Modelling a nanobody against a phage tail assembly chaperone protein

The target is the phage tail assembly chaperone protein (E, or 41 or 14) from Negativicutes, possibly a single domain of it, and the binder is a nanobody; both chains are numbered sequentially.

Target sequence: MAEEKQLEKIETVEAEVIDDEKVLKLKKPLSNGKSELVFDFEKINGYTLIRCEKASKKEDPSIAVQSLSQIYQAHVAAAAANVRYDDILSLNASDFTAACLKAQAFLLNTGR

Starting nanobody sequence, the first parent sequence: QVQLQESGGGLVQPGGSLRLSCAASGRTDSIYFDGWFRQAPGKGREFVASISSDGSNTDYTDSVKGRFTISRDNAKNTMYLQMNNLKPEDTATYYCAREDVPGSRFSEEDVDHWGQGTQVTVSS

The two are predicted to dock like this:
Amino acid sequence: MAEEKQLEKIETVEAEVIDDEKVLKLKKPLSNGKSELVFDFEKINGYTLIRCEKASKKEDPSIAVQSLSQIYQAHVAAAAANVRYDDILSLNASDFTAACLKAQAFLLNTGR
Amino acid sequence: QVQLQESGGGLVQPGGSLRLSCAASGRTDSIYFDGWFRQAPGKGREFVASISSDGSNTDYTDSVKGRFTISRDNAKNTMYLQMNNLKPEDTATYYCAREDVPGSRFSEEDVDHWGQGTQVTVSS
């Protein structure tokens, strides 16, 4: 009884962490009514990253380290969430920062 | 090696409806956006609507909101544009388009693949 309750509590916490890691609930919906972003970084490949780099360099050619640039991070976040870059830019500041941080974590997660 | 083929254009009376289809060959599971542009005679090509590869994210130019609906059927690799309450100003050549990576906006210069175009004429 107590062990099952503790295990169930642990599983619930782990599920919530996994959900929070992949999902960002928006304080204000996007213009098309979308109220959350679901980030699927497993669909991101090198082709996508290189094209995000092209887009970020077009906006700011002075970027020296793409993985640390919020511009690049926002492009990668948009790709992972299947939204436009302008959708990411339109988020309030805390949601924008959260989206960029999820992309940064992915980009820096491993050289593996 | 994505090729896009439009169909469904034609002549329709004001207030009428048409459904455009865009069949893609070389189906992919990659991240991309598909959409529609249109070009009236003597004018530039303008954005109409876009849809993400998984169908979860759609957008429309203001003049078509509430009248046009973009959708997709990924089992058929086909995108659709349902056009209701058509007006003479909707008369144009409609092009389907694919952007292989989502840019800042679905813009003409960032489109990687274009269809051949299909004519829509709204006239009494």
């Amino acid at each position: 009884m107590a062990e099952e309750k503790q295990l169930e509590k642990i599983e619930t916490v782990e599920a919530e962490v996994i959900d929070d890691e992949k999902v960002l609930k928006l304080k204000k919906p996007l213009s098309n009514g979308k109220s959350e972003l679901v980030f699927d970084f497993e669909k991101i490949n090198g082709y996508t990253l290189i094209r995000c780099e092209k887009a970020s360099k077009k906006e700011d050619p002075s970027i020296a380290v793409q993985s640390l640039s919020q511009i690049y991070q926002a492009h990668v976040a948009a790709a992972a969430a299947n939204v436009r870059y302008d959708d990411i830019l339109s988020l309030n500041a805390s949601d924008f920062t959260a989206a960029c941080l999820k992309a940064q974590a992915f980009l820096l997660n491993t050289g593996r | 090696q994505v090729q896009l083929q439009e169909s469904g254009g034609g002549l329709v009376q004001p207030g009428g409806s048409l459904r455009l289809s865009c069949a893609a060959s070389g189906r992919t599971d990659s991240i991309y956006f598909d959409g529609w542009f249109r070009q009236a005679p003597g004018k530039g090509r303008e954005f109409v609507a876009s849809i993400s590869s998984d169908g979860s994210n759609t957008d429309y130019t203001d003049s078509v909101k509430g009248r046009f609906t973009i959708s997709r059927d990924n089992a058929k690799n086909t995108m659709y544009l349902q056009m209701n309450n058509l007006k003479p100003e909707d008369t144009a050549t409609y092009y389907c388009a694919r952007e292989d990576v989502p840019g800042s906006r679905f813009s003409e210069e960032d489109v990687d693949h274009w269809g051949q175009g299909t004519q829509v004429t709204v006239s009494s």

The structures are modelled, and designs are called better or worse on the strength of computed interface predictions, not measured affinities.

The first design carried two mutations, I31Y in CDR1 and V101S in CDR3. Computed binding was essentially unchanged, and the parent sequence was kept. In the parent, I31 rested on K43 and A79 of the target, both on helices, while V101 lay against the target's R51. Y31 made no lasting contact, although the neighbouring binder residue Y32 now reached A79. S101 stayed against R51 and added a hydrogen bond to it. Elsewhere, the binder's D110 lost its salt bridge with K58 of the target, while D112 formed one with R51. These losses and gains may roughly have cancelled out.

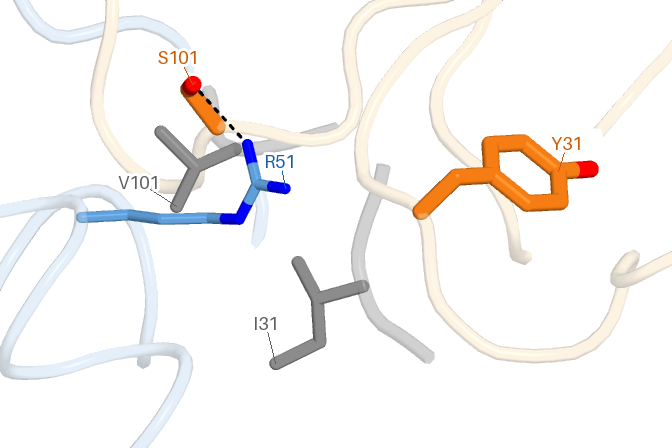
Close-up of I31Y and V101S near target residue R51, with the old side chains in gray, the new ones in orange and the target's residues in blue; the old binder is laid onto the new pose. Here and below, any dashes link polar atoms that lie close in one sampled model; some don't hold up in repeat predictions, and the text doesn't count them.

The next design combined I31V in CDR1 with D100L in CDR3. By the model it was more likely to bind than the parent, and it became the new parent sequence. V31 kept the contacts of I31 with K43 and A79 and also touched T48. At position 100 the change was larger: the aspartate had paired its negative charge with the target's R51 and formed a backbone hydrogen bond there, whereas the leucine only lay against that residue. Losing a salt bridge would not normally be expected to help, so the contacts do not fully explain the gain. One possibility is that the nonpolar leucine suited the carbon chain of R51. The two mutations were not tested apart.

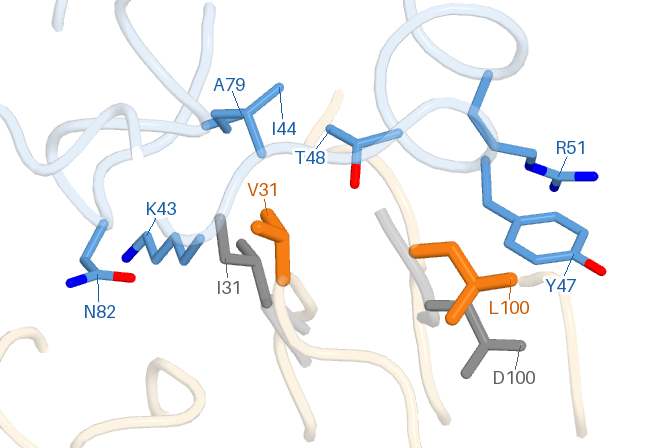
Close-up of I31V and D100L, with target residues K43, T48, R51 and A79 among those drawn.

F33L in CDR1 and R105K in CDR3 were then tried together. Predicted affinity was much lower, and the parent sequence stayed in place. F33 of the parent covered N82, V83 and R84, a loop of the target, while R105 came near R84 and D86 without a firm contact. With both mutations the model no longer settled on a reliable way of docking, so there are no new contacts to compare. Leucine has no aromatic ring and may cover the loop less well than phenylalanine, but the lysine could equally have contributed.

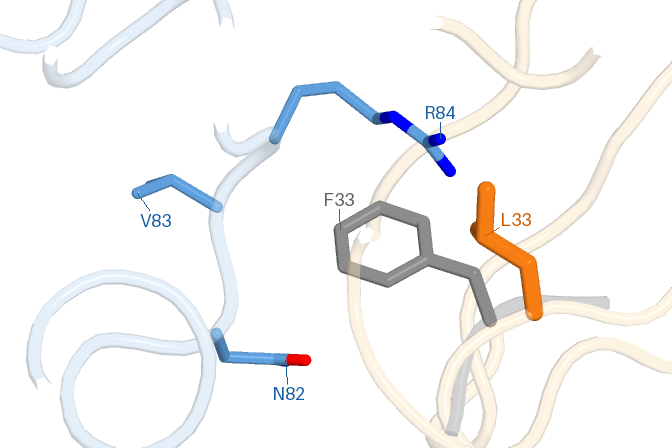
Close-up of F33L beside target residues N82, V83 and R84.

The following design paired S30G in CDR1 with P102F in CDR3. The model saw no real difference from the parent sequence, which was retained. S30 had made a hydrogen bond to the backbone of the target's K43; G30, with no side chain to offer, merely sat near K43, N45 and T48. P102 had been close to several target residues without holding any of them. F102 lay against A78 and A79, and its backbone bonded to that of Y85. The binder's N57 lost its contact with V83. The new contacts of the phenylalanine may have made up for those lost elsewhere.

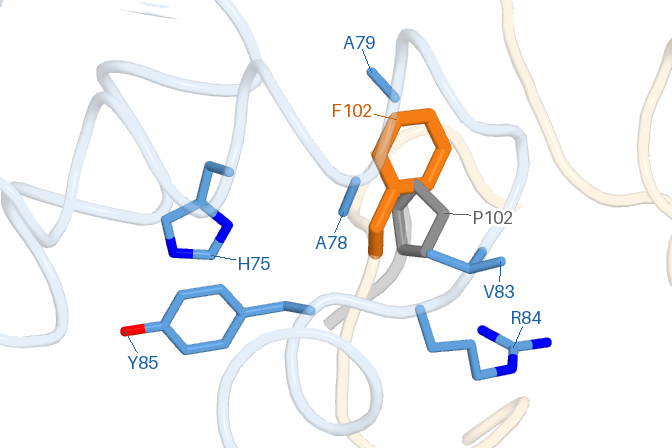
Close-up of P102F, with target residues A78, A79 and Y85 among those drawn.

S30G appeared again in the next design, this time with G103V in CDR3. The pair was expected to enhance affinity, and it was carried forward as the parent sequence. G30 again had only loose neighbours on the target. G103 had offered a backbone hydrogen bond to Y85; V103 instead bonded through its backbone to D86 and laid its side chain against Y85. In CDR1, D29 now touched Y47 and formed a backbone hydrogen bond to R51, while V31 formed one to T48. Valine gives position 103 a nonpolar side chain that glycine lacks, which probably suited the ring of Y85, though the share owed to each mutation remains unknown.

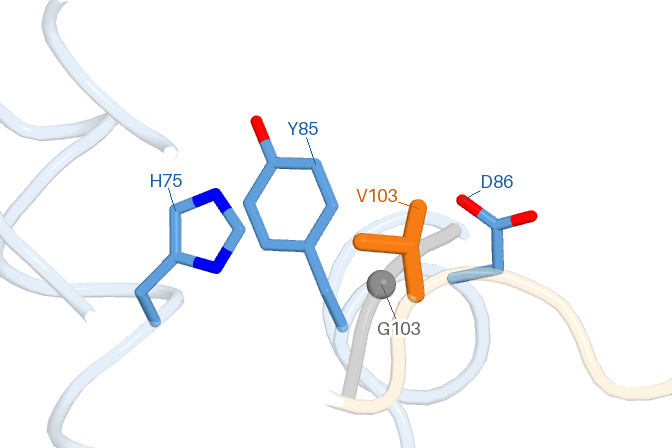
Close-up of G103V beside target residues H75, Y85 and D86.

F33Y in CDR1 and D59F in CDR2 made up the next design. Computed binding went down sharply, and the parent sequence was unchanged. Y33 kept the contacts of F33 with N82, V83 and R84, and its side chain gained a hydrogen bond to the backbone of N82. D59 had only been near the target's N32, whereas F59 lay against R84. Around them, S52 lost its contact with N82, T58 its backbone hydrogen bond to N32, and V103 moved from Y85 to H75. The surrounding losses may have outweighed the two local gains, but the size of the drop is not obvious from the contacts.

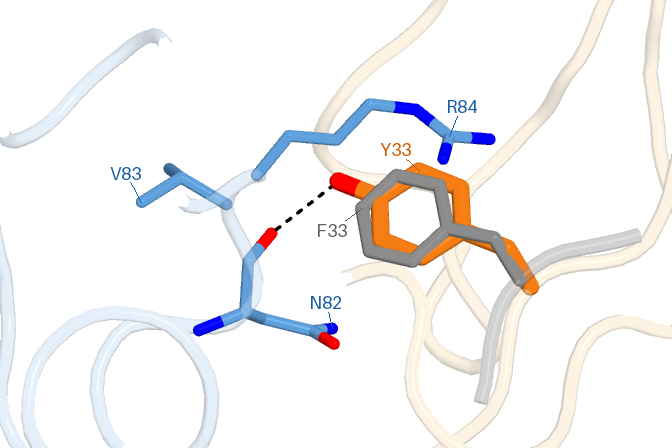
Close-up of F33Y beside target residues N82, V83 and R84.

Two arginines were introduced together in the next design, D59R in CDR2 and P102R in CDR3. It was far less likely to bind, by the model, and was not carried forward. In the parent, D59 sat near the target's N32, and P102 lay against R84 while its backbone bonded to that of Y85. The mutated nanobody had no dependable docked position. The likely reason is charge: both mutations add a positive side chain to a surface that already presents the positive R84.

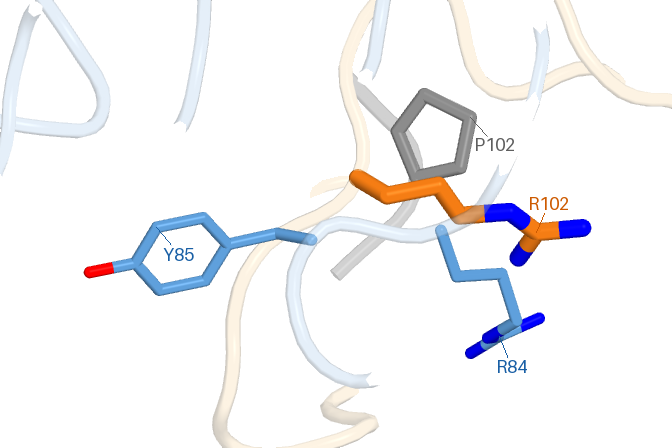
Close-up of P102R beside target residues R84 and Y85.

The next design joined N57G in CDR2 to P102F in CDR3. Predicted affinity was about level with that of the parent sequence, which remained in use. N57 had formed hydrogen bonds to N32 and to the backbone of N82, and G57 held nothing. F102 kept both the contact with R84 and the backbone bond with Y85. The whole pose shifted: D29 exchanged its contacts with Y47 and R51 for a hydrogen bond to N45, R27 moved onto Y47, and Y32 formed a backbone hydrogen bond to N82. This rearrangement may have compensated for the loss of N57.

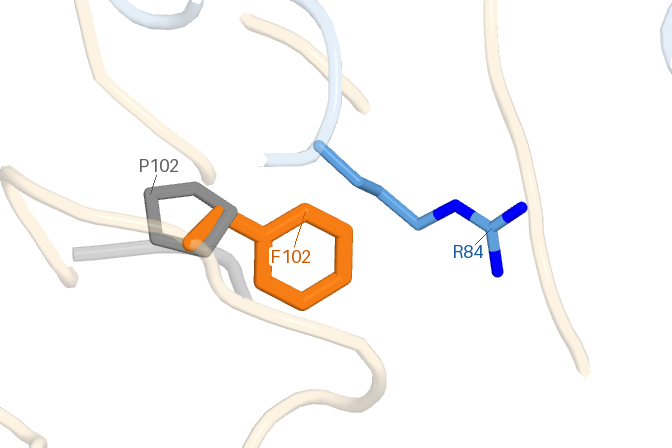
Close-up of P102F beside target residue R84.

S52H in CDR2 was then combined with R105K in CDR3. Affinity was predicted to fall a long way, and the parent sequence stood. S52 had rested on the target's N82. R105 had lain against R84 and formed a hydrogen bond to the target's S31. With both mutations the model gave no trustworthy pose. Histidine is much bulkier than serine and may not have fitted beside N82, but lysine at position 105 could also be responsible.

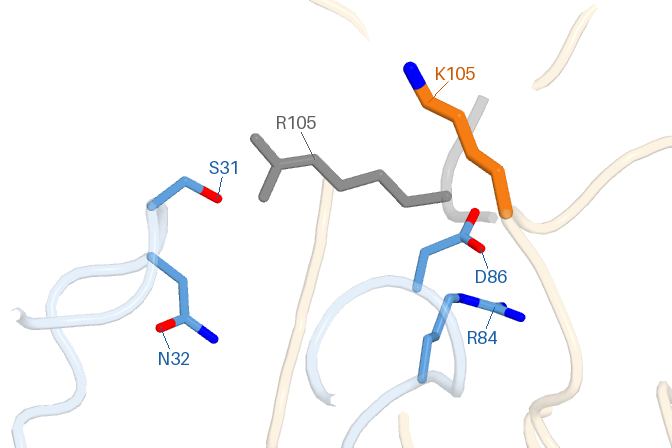
Close-up of R105K beside target residues S31, N32, R84 and D86.

P102F was next made alone. Computed binding went down, and proline was kept. F102 still lay against the target's R84, but its backbone no longer bonded to Y85. In CDR1, D29 lost its contacts with Y47 and R51 and V31 its backbone hydrogen bond to T48, with only a new contact between R27 and Y47 in return. The larger phenylalanine may have displaced the binding loops slightly, at the cost of these backbone bonds.

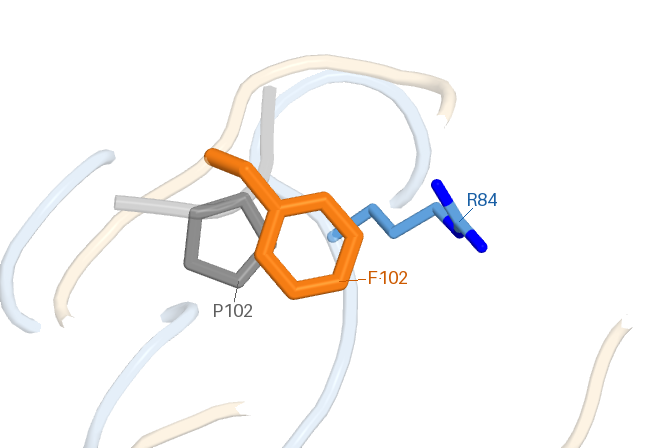
Close-up of P102F, made alone, beside target residue R84.

The next design carried D54Y in CDR2 and R105E in CDR3. It was expected to reduce affinity, and the parent sequence was not replaced. D54 had formed a salt bridge with the target's K43 and a hydrogen bond to N82. Y54 touched D40, K43 and N82 and made hydrogen bonds of its own, while S52 and S53 also bonded to N82. E105 stayed near R84 but lost the hydrogen bond that R105 had made to S31. Since D54 gained contacts, the result is not explained by their number; the lost charge pairing with K43 may have mattered.

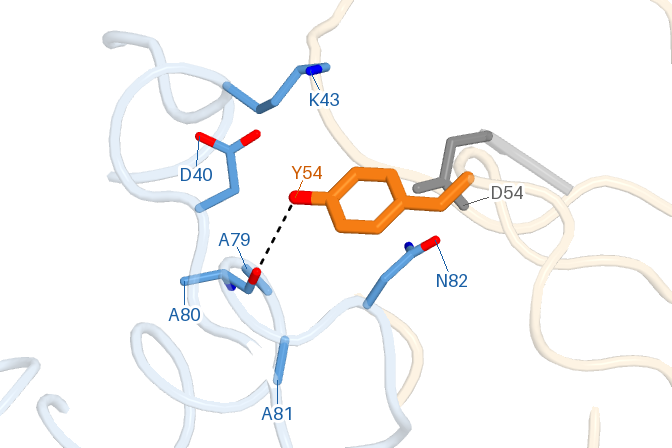
Close-up of D54Y, with target residues D40, K43, A80 and N82 among those drawn.

F33Y returned with a different partner, S50W in CDR2. By the model this design was about as likely to bind as the parent sequence, which was left as it was. Y33 kept its hold on N82 and V83, lost R84, and formed hydrogen bonds to the backbone of A78 and V83. S50 had made a hydrogen bond to R84, and W50 lay against that residue instead. The binder's E99 lost its salt bridge with R84, and V103 lost its contacts with Y85 and D86. The broad tryptophan may have offset some of these losses by covering R84.

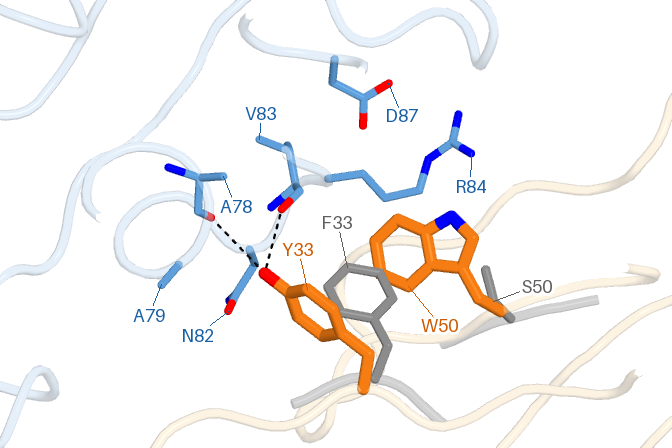
Close-up of F33Y and S50W, with target residues A78, N82, V83 and R84 among those drawn.

S104P, in CDR3, was tested by itself. Predicted affinity was lower, and serine was retained. The backbone of S104 had formed a hydrogen bond to the target's R84; P104 sat near R84, Y85 and D86 without holding any of them. The hydrogen bond from S50 to R84 and the backbone bond between V103 and D86 were lost as well, while P102 moved from R84 to A79. The loss of polar contacts along this stretch is a likely cause.

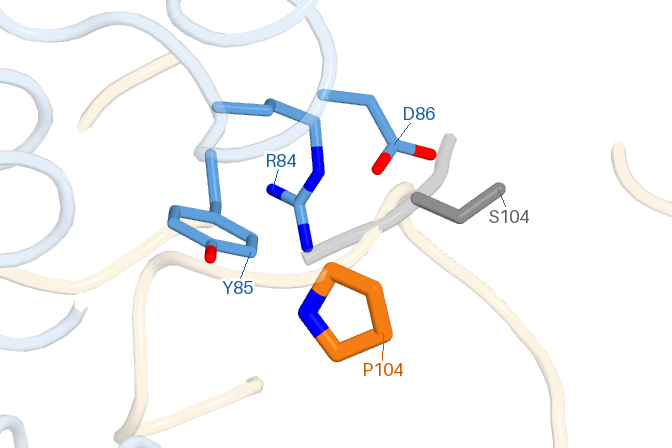
Close-up of S104P beside target residues R84, Y85 and D86.

The next design put F33Y together with E99D in CDR3. Computed binding fell heavily, and neither mutation was kept. Y33 again formed a hydrogen bond to the backbone of N82 and stayed against V83 and R84. E99 had held R84 through a salt bridge, but D99 made no lasting contact. Aspartate has the same charge on a shorter side chain and may not have reached. That cannot be the whole account, because the same salt bridge was lost in the design with S50W at no predicted cost.

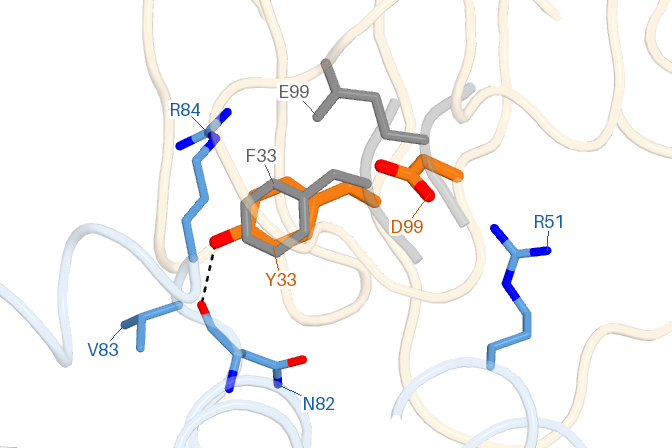
Close-up of F33Y and E99D beside target residues R51, N82, V83 and R84.

F106M, in CDR3, was also made alone. The model rated this design more likely to bind, and it became the parent sequence. F106 had no lasting contact with the target, and M106 came only loosely near R84. T58 lost its backbone hydrogen bond to N32, and R105 its contact with R84. Nothing in these contacts explains the improvement.

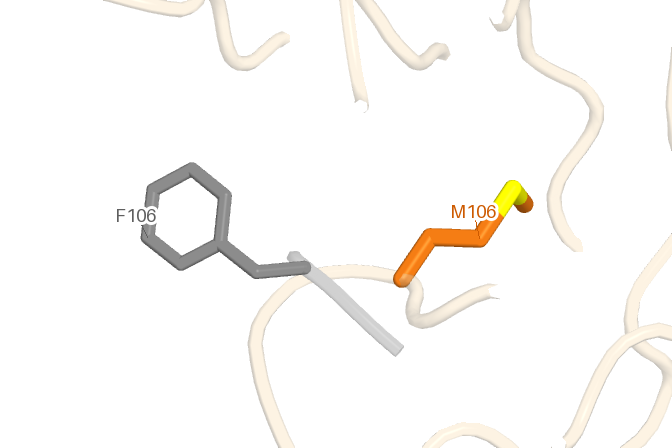
Close-up of F106M, with the old binder laid onto the new pose and no target residue close enough to be drawn.

S50R in CDR2 and D112S in CDR3 came next. Predicted affinity dropped by a wide margin, and the parent sequence was kept. S50 had made a hydrogen bond to the target's R84; R50 lay against it with the same positive charge. D112 had formed a salt bridge with R51, and S112 held nothing. P102 moved to A78 and A79, and E109 formed a salt bridge with K58, but backbone bonds from V103 and S104 were lost. Both mutations made the charges less favourable, which probably explains much of the fall.

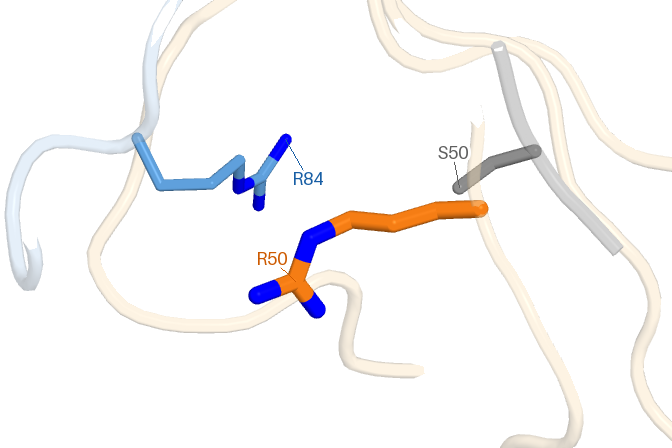
Close-up of S50R beside target residue R84.

The following design combined S50N with D59Y, both in CDR2. It was less likely to bind, by the model, and did not replace the parent. N50 came near R84 but lost the hydrogen bond of S50. D59 had by now formed a salt bridge with R84. Y59 gave that up for contacts with N32, R84 and D87, including hydrogen bonds to D87 and to the backbone of R84. Although the tyrosine touched more of the target, it could not replace the negative charge facing R84, a possible reason for the decline.

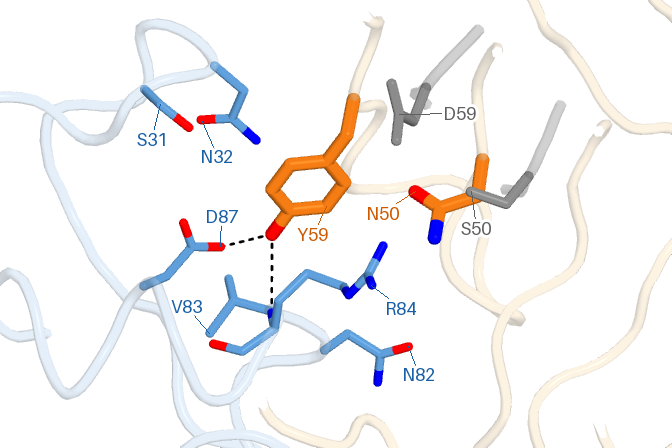
Close-up of D59Y and S50N, with target residues N32, R84 and D87 among those drawn.

G30D, in CDR1, was a single mutation. It was expected to reduce affinity, so glycine stayed. G30 had only been near K43, while D30 formed hydrogen bonds to T48 and to the backbone of N45, and the neighbouring D29 gained a salt bridge with R51. On contacts alone this should have been an improvement, and the model's structure does not show why it was not.

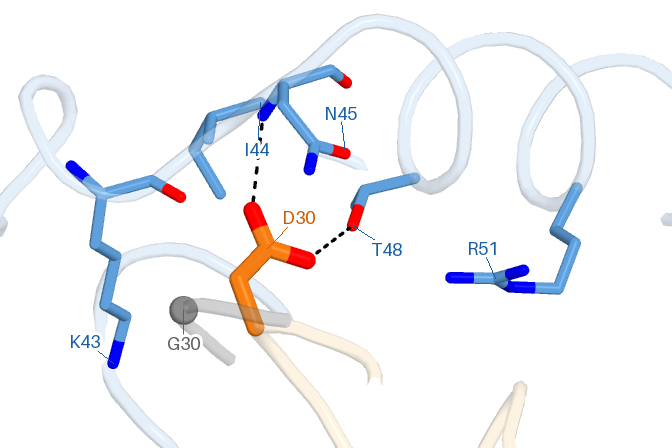
Close-up of G30D, with target residues K43, N45, T48 and R51 among those drawn.

D54N in CDR2 was then paired with D112E in CDR3. Computed binding went up, and both mutations were carried forward. N54 stayed against the target's N82, as D54 had, and added a backbone hydrogen bond to it; Y32 and S53 gained backbone hydrogen bonds to the same residue. E112 preserved the salt bridge with R51, as expected of a side chain with the same charge. The extra bonds around N82 may account for the gain, though the two mutations were not separated.

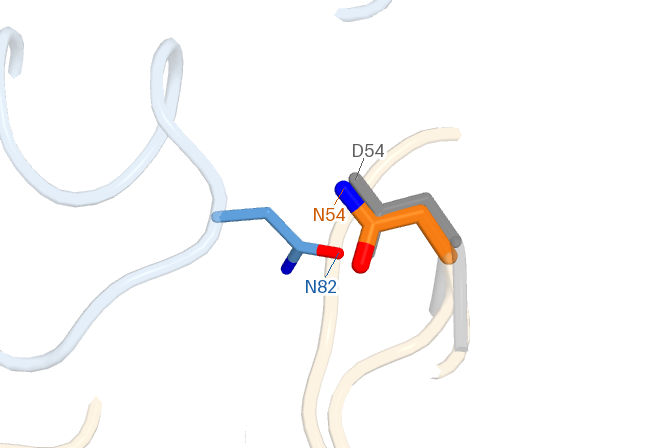
Close-up of D54N beside target residue N82.

This design was the best of the series, and its predicted binding was far better than that of the starting nanobody. It combines S30G, I31V, D54N, D100L, G103V, F106M and D112E.

Final nanobody sequence: QVQLQESGGGLVQPGGSLRLSCAASGRTDGVYFDGWFRQAPGKGREFVASISSNGSNTDYTDSVKGRFTISRDNAKNTMYLQMNNLKPEDTATYYCARELVPVSRMSEEDVEHWGQGTQVTVSS

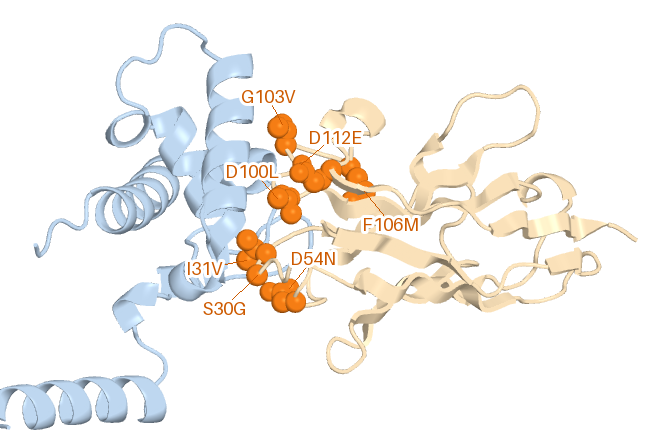
The whole final complex, with the target in pale blue, the binder in pale orange and the side chains that differ from the start shown as orange spheres.

Taken together, the predictions favor a binder that meets the target's two exposed arginines with negative charge. Near R84, D59 and E99 did this work: replacing D59 with phenylalanine, arginine or tyrosine, or E99 with aspartate, always accompanied a decline, though always alongside a second mutation. New arginines near R84, at positions 50, 59 and 102, appeared only in designs that fell far. At R51, an acid at position 112 is favored, either aspartate or glutamate, with nonpolar side chains at 100 and 101 lying alongside.

The loop from N82 to R84 appears to want an aromatic residue at position 33. Tyrosine kept most of the contacts of phenylalanine, but its designs ranged from level to far worse, so phenylalanine is the safer choice. N82 also suits small polar residues at 53 and 54. Beside Y85 and D86, the predictions favor proline at 102, valine at 103 and serine at 104; phenylalanine at 102 and proline at 104 each lowered computed binding when made alone, while the valine was tested only with S30G. Valine at 31 fits against K43 and A79.

Some preferences rest on outcome rather than visible contacts. Glycine at 30 is favored over aspartate, and methionine at 106 over phenylalanine, without a clear structural reason. Arginine at 105 is best left alone, since lysine and glutamate there came only with declines, again in combination. What to avoid, then, is added positive charge near R84, the loss of the acids that face R51 and R84, and the assumption that more contacts mean tighter predicted binding: D30, Y54 and Y59 all gained contacts in designs that were predicted to bind less well.